# Nanobody variants against the NTR domain of human complement C3

The target was the NTR domain of human complement C3.

Target sequence: CFIQKSDDKVTLEERLDKACEPGVDYVYKTRLVKVQLSNDFDEYIMAIEQTIKSGSDEVQVGQQRTFISPIKCREALKLEEKKHYLMWGLSSDFWGEKPNLSYIIGKDTWVEHWPEEDECQDEENQKQCQDLGAFTESMVVFGC

Starting nanobody, numbered sequentially and not by an antibody scheme: EVQLVESGGGLVQPGGSLTLSCAASGFTFSDYVMAWYRQAPGKKRELVAGISDEGSTFYADSVKGRFTISRDNAKNSVYLQMNSLRAEDTAVYYCAATSRNTLSSSLMDYWGQGTLVTVSS

This is the structural model for those sequences.
């Protein structure tokens, strides 16, 4: 798996540059609602809590979307229900057709844990939380 | 020919103030997003502040409350007022411009040559 599991190493600049690369279709803040593991692929049902960058899917805040991932990425992702994530991905990483479109978690998909408010008080998470806020502000105000 | 020319850099004591200017030519200034970046020795270039063609502003957390970006479309210039300067603000400061609505450094169309700011006692 080449999925980005960013923590305190990633700078604001790196997030802005990567999220604005050609082909990046969407940027969301999500909450993981349900994990459905299987022998073929894993399904992650995400509530879209913020459309930081709206893409080709016309999802509205509060709607849910399925993100699918190869089983081999399960251990690297380690996604947990009820946690929040910053996610972005390519316009080419969709499966199926509307209205049953699924998002593919692939090698160019960004998946980053968004610390809870109480976790942002910890010294180890303060920089990340500040950078995520600044990233969101820049994307909302300026875009790509 | 497009040019962005920074000025106003220099040596200043901690707690002091400087105003950087960036004079632009060769494009329709009022249609461009303008930004200031800085690069300290041995570090990666970082975004400091940005201002949209409509006047919306953005500041990195490290400079919020101390730096102010502004623009004067009549003079084709963007400014960075830097107050309460600290040693960590020492860097070469670069002006950048893009016709896109972005602060991504990889999407900037034009860059200046930079002006050095040194904060030292």

All structures and binding outcomes described here were computed by a model, and none was measured.

## F58H and S106K

The first mutant combined two swaps. Binder Phe58, in CDR2, lay against target Leu12, Ala134, Glu137, Ser138 and Phe142, while binder Ser106, in CDR3, only grazed target Asp17.

Computed binding went down sharply, and the starting design remained the parent. The model could not place the mutant reliably. Histidine is smaller and more polar than phenylalanine and may have covered this partly hydrophobic patch poorly, but the effects of the two swaps could not be separated.

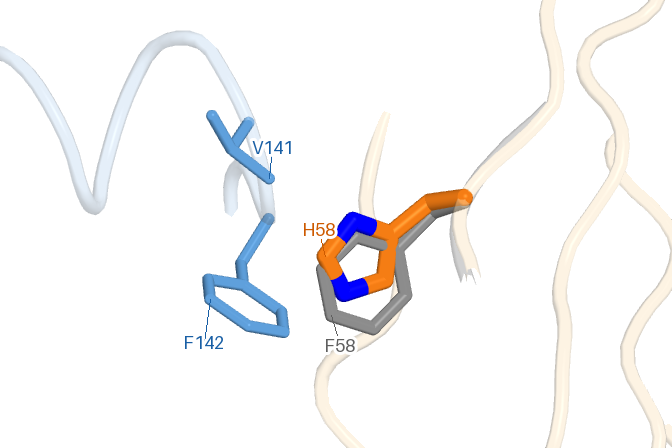
F58H near target Val141 and Phe142, with the parent laid onto the mutant's pose, the old side chain in gray, the new one in orange and target residues in blue. Only one of the repeated predictions is pictured each time, with dashes for its possible hydrogen bonds; the description keeps to bonds found in a majority of the models.

## S104K

Binder Ser104, in CDR3, hydrogen-bonded to target Asp17 and rested against target Cys20. It was swapped for lysine.

The mutant was expected to be a much weaker binder and was dropped. No dependable binding mode emerged. Although a positive charge can pair with aspartate, lysine was probably too long for the space that serine occupied.

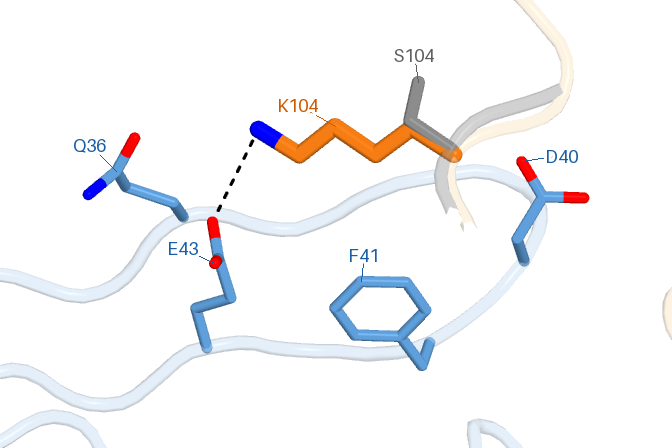
S104K with the parent superimposed on the mutant's pose, showing target Gln36, Asp40, Phe41 and Glu43.

## S104R

The same binder serine, beside target Asp17 and Cys20, was changed to arginine.

This swap was predicted to be strongly deleterious, and the parent stood. The modelled complex was uncertain. Together with the lysine result, this suggested that the site could not accommodate a long, basic side chain, even with an acid nearby.

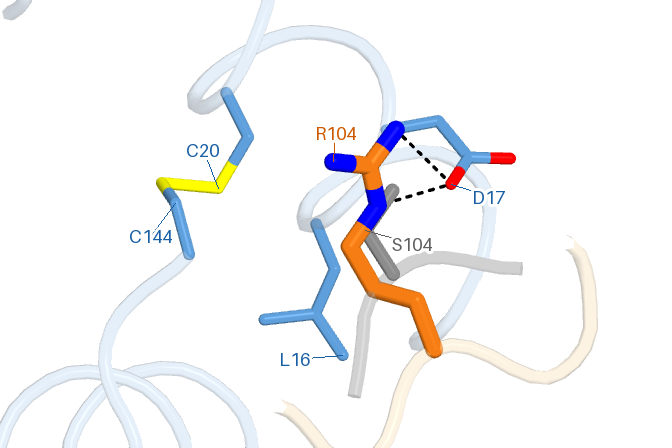
S104R with target Leu16, Asp17, Cys20 and Cys144.

## L103V

Binder Leu103, in CDR3, leaned on the ring of target Phe142. The swap to valine kept the position hydrophobic but shortened it.

Computed binding fell steeply, so leucine stayed. The mutant's placement was too doubtful to read contacts from. Valine branches closer to the backbone and may have failed to reach the ring, or may have changed the shape of the loop.

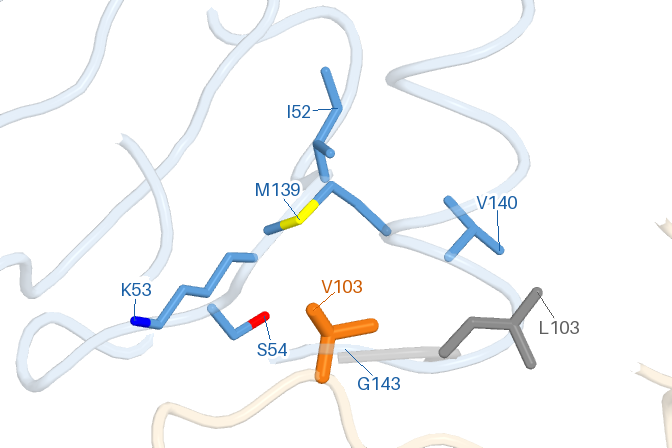
L103V with the parent overlaid on the mutant's pose, showing target Ile52, Lys53, Ser54, Met139, Val140 and Gly143.

## T102V

Binder Thr102, in CDR3, touched Cys144 at the end of the target chain. Valine has nearly the same shape, with a methyl in place of the hydroxyl.

The result was expected to be a far weaker binder than the parent and was not kept. The model did not settle on a complex. Because the size hardly changed, loss of the hydroxyl was the likeliest cause.

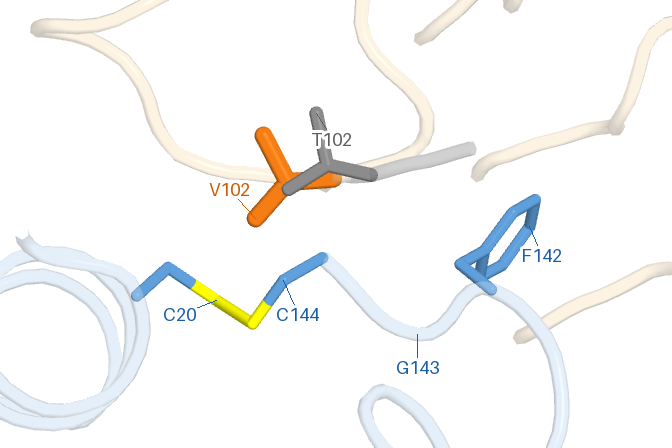
T102V with target Cys20, Phe142, Gly143 and Cys144.

## T102S

This swap kept the hydroxyl of binder Thr102 and removed its methyl, next to target Cys144.

Computed binding went down, though less than with valine, and threonine was retained. There was no trustworthy structure to inspect. The two mutants suggested that both groups mattered, the hydroxyl more so, with the methyl perhaps adding packing or steadying the loop.

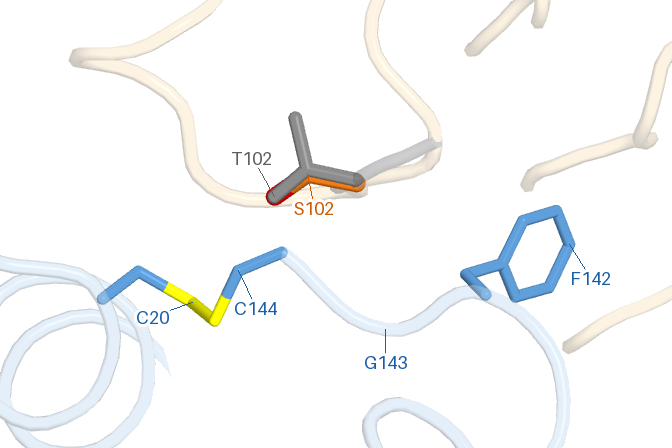
T102S with target Cys20, Phe142, Gly143 and Cys144.

## L103E

Binder Leu103, in contact with target Phe142, was replaced by glutamate.

The swap was predicted to be highly deleterious and was discarded. The binder's position on the target became uncertain. Burying a carboxylate against a nonpolar ring was probably costly, and both swaps at this site were consistent with a need for leucine's combination of reach and hydrophobicity.

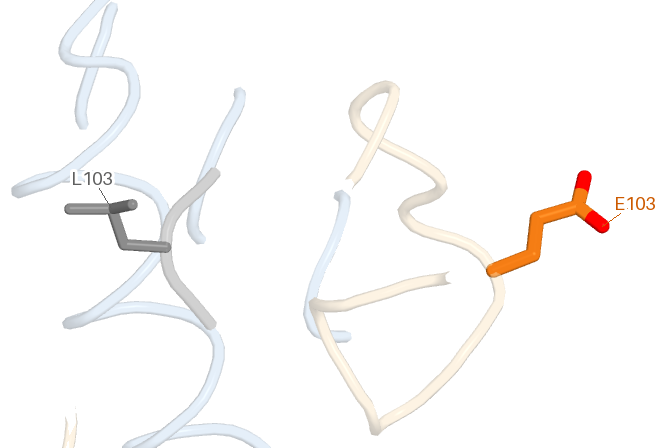
L103E with the parent laid onto the mutant's pose, where no target residue was near enough to draw.

## S56F

Binder Ser56, in CDR2, made only glancing contact with target Val141 and Phe142. It was swapped for phenylalanine.

Computed binding dropped a long way, leaving the parent unchanged. No reliable complex was obtained. Despite the hydrophobic neighbors on the target, a large rigid ring may have crowded this edge of the interface or distorted CDR2.

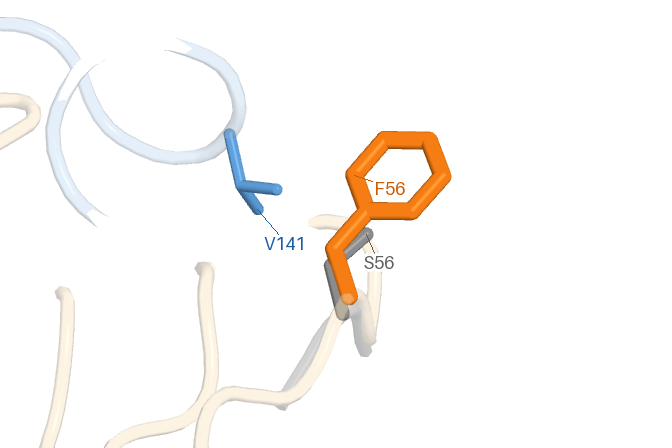
S56F with target Val141.

## V33T

Binder Val33, in CDR1, sat against target Phe142. Threonine preserved its branched shape and introduced a hydroxyl.

The mutant was expected to be a stronger binder and became the parent. Thr33 still touched target Phe142, and new hydrogen bonds appeared in CDR3, from binder Thr102 to the backbone of target Gly143 and from the backbone of binder Ser106 to target Asp17. The benefit may therefore have been indirect, through better seating of CDR3.

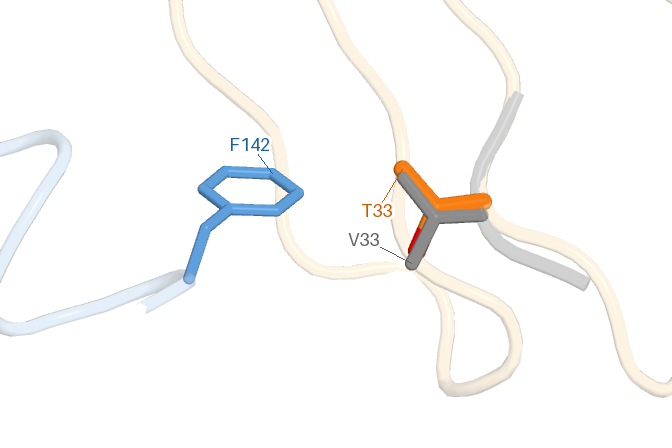
V33T with target Phe142.

## I51M

On the V33T parent, methionine replaced binder Ile51, a CDR2 residue that only brushed target Phe142.

The swap was predicted to be neutral and was not carried forward. Met51 was just as peripheral. Elsewhere, binder Lys44 gained packing against target Glu14 and binder Asp61 against target Gln130, while the backbone hydrogen bond between binder Asn101 and target Cys144 disappeared. These shifts may have offset one another.

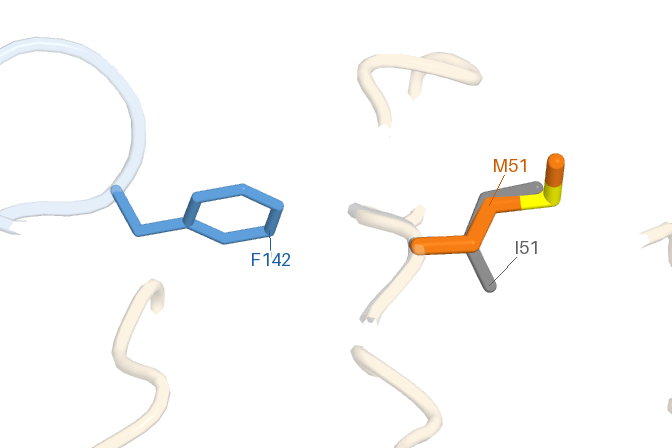
I51M with target Phe142.

## F58V

Binder Phe58 spanned target Leu12, Ala134, Glu137, Ser138 and Phe142. Here it alone was changed, to valine.

Computed binding went far down, and phenylalanine stayed. The model gave no convincing arrangement for the pair. Valine is hydrophobic but was probably too small to cover this helical surface, which also made F58H a plausible cause of the loss in the first mutant.

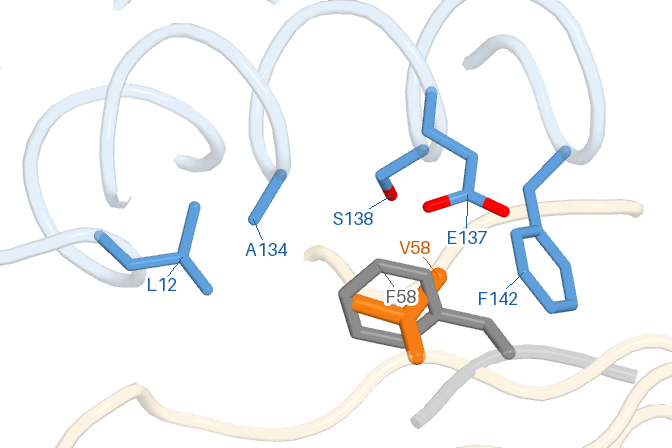
F58V with target Leu12, Ala134, Glu137, Ser138 and Phe142.

## S56L and N101W

Leucine replaced binder Ser56, at the fringe of target Val141 and Phe142, and tryptophan replaced binder Asn101 in CDR3. Asn101 had rested on target Phe142, hydrogen-bonded to that residue's backbone, and formed a backbone-to-backbone hydrogen bond with target Cys144.

The double mutant was expected to be a much weaker binder and was set aside. Its contacts could not be assigned with confidence. Tryptophan may have disrupted the close polar fit at the end of the target chain, but added bulk at position 56 could also have been responsible.

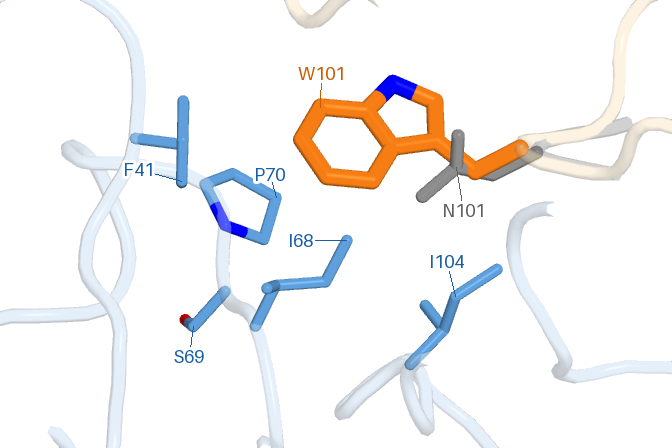
N101W with the parent superimposed on the mutant's pose, showing target Phe41, Ile68, Ser69, Pro70 and Ile104.

## S56D

Binder Ser56, which skimmed target Val141 and Phe142, was changed to aspartate.

Computed binding stayed about level, and the parent was kept. Asp56 made fuller contact with target Val141, and binder Lys44 gained packing against target Glu14. A short polar side chain apparently fitted here, although the cost of placing a charge beside valine may have cancelled any gain.

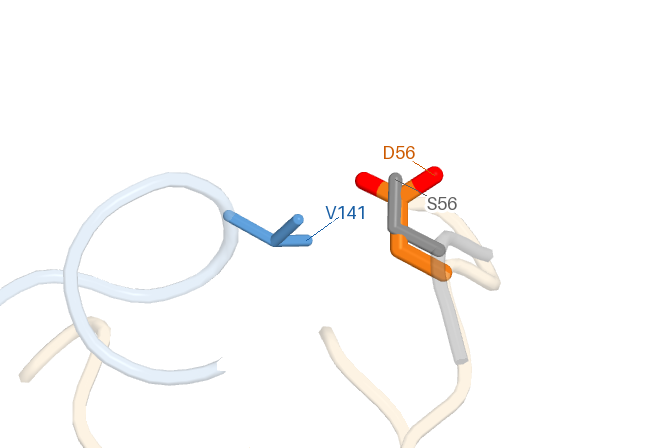
S56D with target Val141.

## S56N and S106K

Binder Ser56, lightly touching target Val141 and Phe142, became asparagine. Binder Ser106, whose backbone hydrogen-bonded to target Asp17, became lysine.

The pair was predicted to be beneficial, and both swaps joined V33T in the parent. Asn56 settled against target Val141, while Lys106 kept the backbone hydrogen bond and also lay along target Asp17. Asparagine may have supplied contact without a charge, and lysine may have suited the acidic helix, though no salt bridge from it was seen. Neither swap could be credited alone, but the tolerance of Lys106 here pointed further to F58H as the problem in the first mutant.

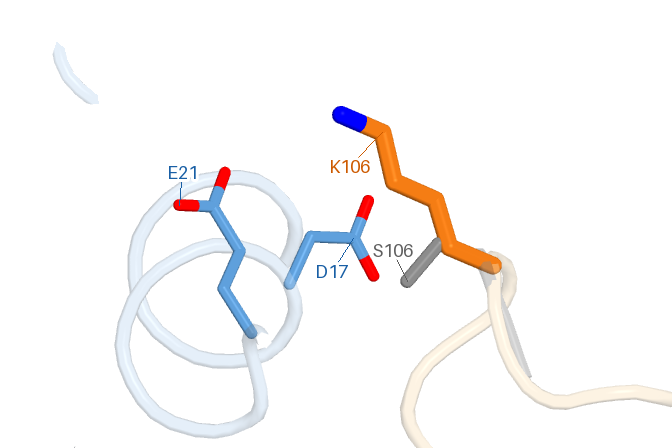
S106K with target Asp17 and Glu21.

## S105M

Binder Ser105, in CDR3, hydrogen-bonded to target Asp17 through both its backbone and its hydroxyl. It was swapped for methionine.

Computed binding went up, and this mutant became the parent. Met105 gave up the side-chain hydrogen bond, kept the backbone one and reached target Glu13. Packing along the glutamate probably outweighed a polar contact that water could readily replace.

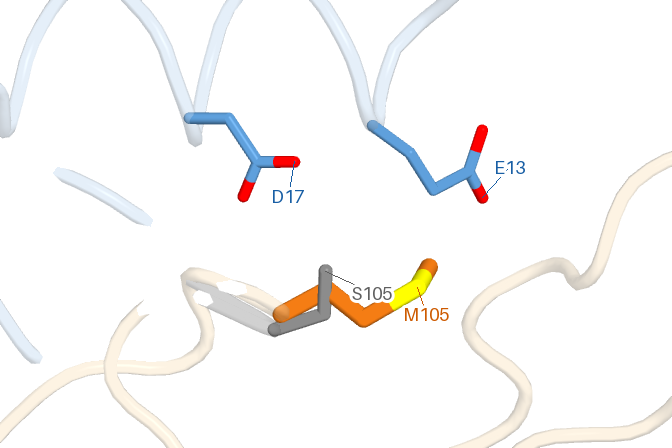
S105M with target Glu13 and Asp17.

## T102V

Valine was placed at binder position 102 in the current parent, where Thr102 both touched target Cys144 and hydrogen-bonded to the backbone of target Gly143.

The swap was predicted to be strongly deleterious, and threonine stayed. This time the complex could be interpreted: Val102 still touched target Cys144, but the bond to Gly143 was gone. Binder Ser104 also lost contact with target Cys20, and relief of a like-charge approach between binder Glu46 and target Glu13 evidently did not compensate. This supported the idea that the threonine hydroxyl anchored CDR3.

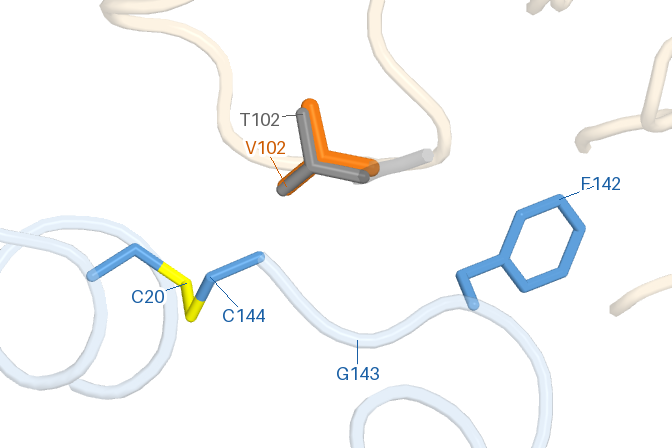
T102V beside target Cys20, Phe142, Gly143 and Cys144.

## S52N

Binder Ser52, in CDR2, bordered target Phe142 and was replaced by asparagine.

The mutant was expected to be a slightly stronger binder and was adopted as the parent. Asn52 touched the same target residue, so the contacts did not explain the small gain.

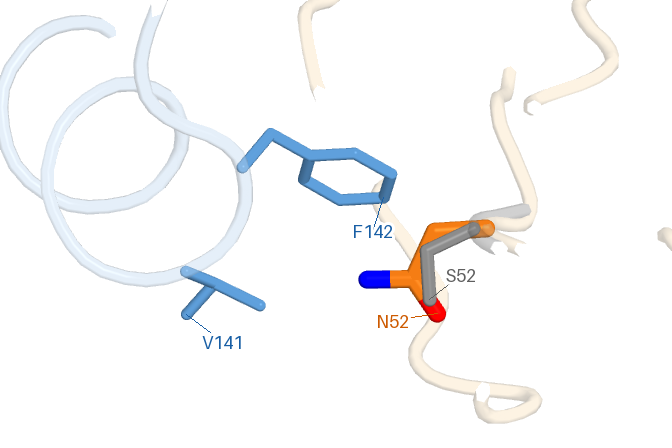
S52N with target Val141 and Phe142.

## S104A and M105E

Alanine replaced binder Ser104, which hydrogen-bonded to target Asp17 and touched target Cys20. Glutamate replaced binder Met105, which lay against target Glu13 and bonded to Asp17 through its backbone.

Together the swaps were predicted to be neutral, and neither was kept. Ala104 lost the hydrogen bond but nestled against target Leu16 and Cys20. Glu105 kept the backbone bond, lost the packing with target Glu13 and brought a negative charge close to target Asp17. Elsewhere, binder Asp61 met target Gln130, and binder Glu46 was no longer close to target Glu13. A good fit for alanine may have balanced a poor one for glutamate, though neither was tested alone. Small size seemed more important than the hydroxyl at position 104.

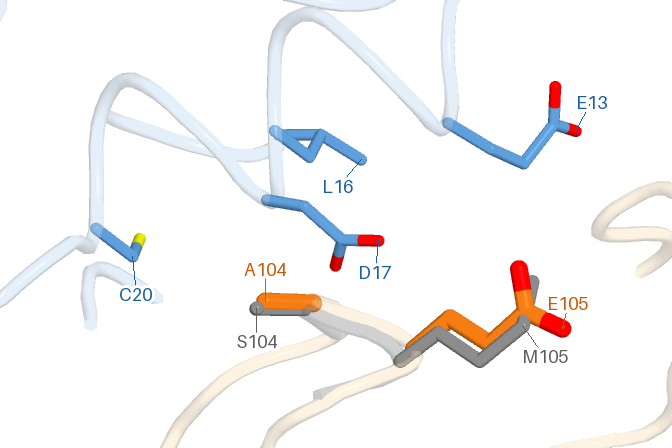
S104A and M105E with target Glu13, Leu16, Asp17 and Cys20.

## The resulting design and what the predictions favored

The best design of the series carried V33T, S52N, S56N, S105M and S106K. It was expected to be a far stronger binder than the starting nanobody, and its interface was modelled with confidence.

Final sequence: EVQLVESGGGLVQPGGSLTLSCAASGFTFSDYTMAWYRQAPGKKRELVAGINDEGNTFYADSVKGRFTISRDNAKNSVYLQMNSLRAEDTAVYYCAATSRNTLSMKLMDYWGQGTLVTVSS

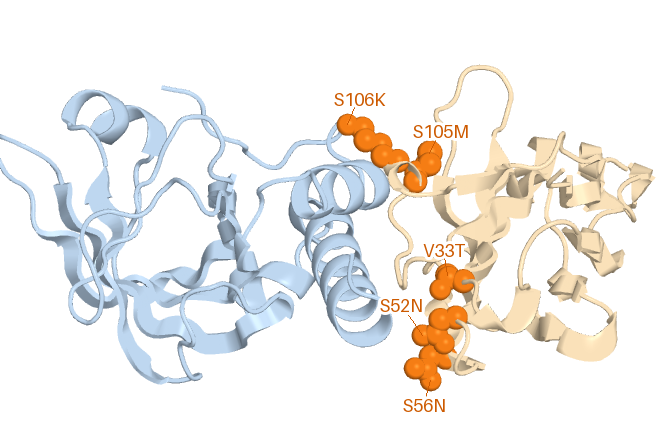
The whole final complex, with the target in pale blue, the binder in pale orange and the side chains that differ from the start as orange spheres.

The modelled interface centered on target Phe142, which was surrounded by binder Thr33, Asn52, Phe58, Asn101 and Leu103. The predictions favored a broad hydrophobic ring at binder position 58 and leucine at 103, with compact polar residues around them: threonine at 33, asparagine by a slight margin at 52, and a short polar side chain at 56, facing target Val141. Binder Asn101 and Thr102 held the backbone near the end of the target chain, and the hydroxyl at 102 appeared important in both backgrounds tested.

A second patch lay along the target helix bearing Glu13, Asp17 and Cys20. Here the predictions favored a small residue at binder position 104, methionine at 105 and, in combination with Asn56, lysine at 106, with the backbones of 105 and 106 bonded to target Asp17. In the binder framework, Lys44 and Lys64 formed salt bridges with target Glu14 and Glu137, respectively. Binder Leu47 contacted target Glu13, and binder Glu46 remained close to that like charge. None of these framework positions was varied.

The predictions argued against shrinking binder Phe58 or Leu103, putting an acid at 103, replacing Thr102, or introducing a large ring at 56 or a long basic side chain at 104. Matching the charge or hydrophobicity of a nearby target residue was not enough to raise computed binding, and the favored side chains also appeared to fit the space available.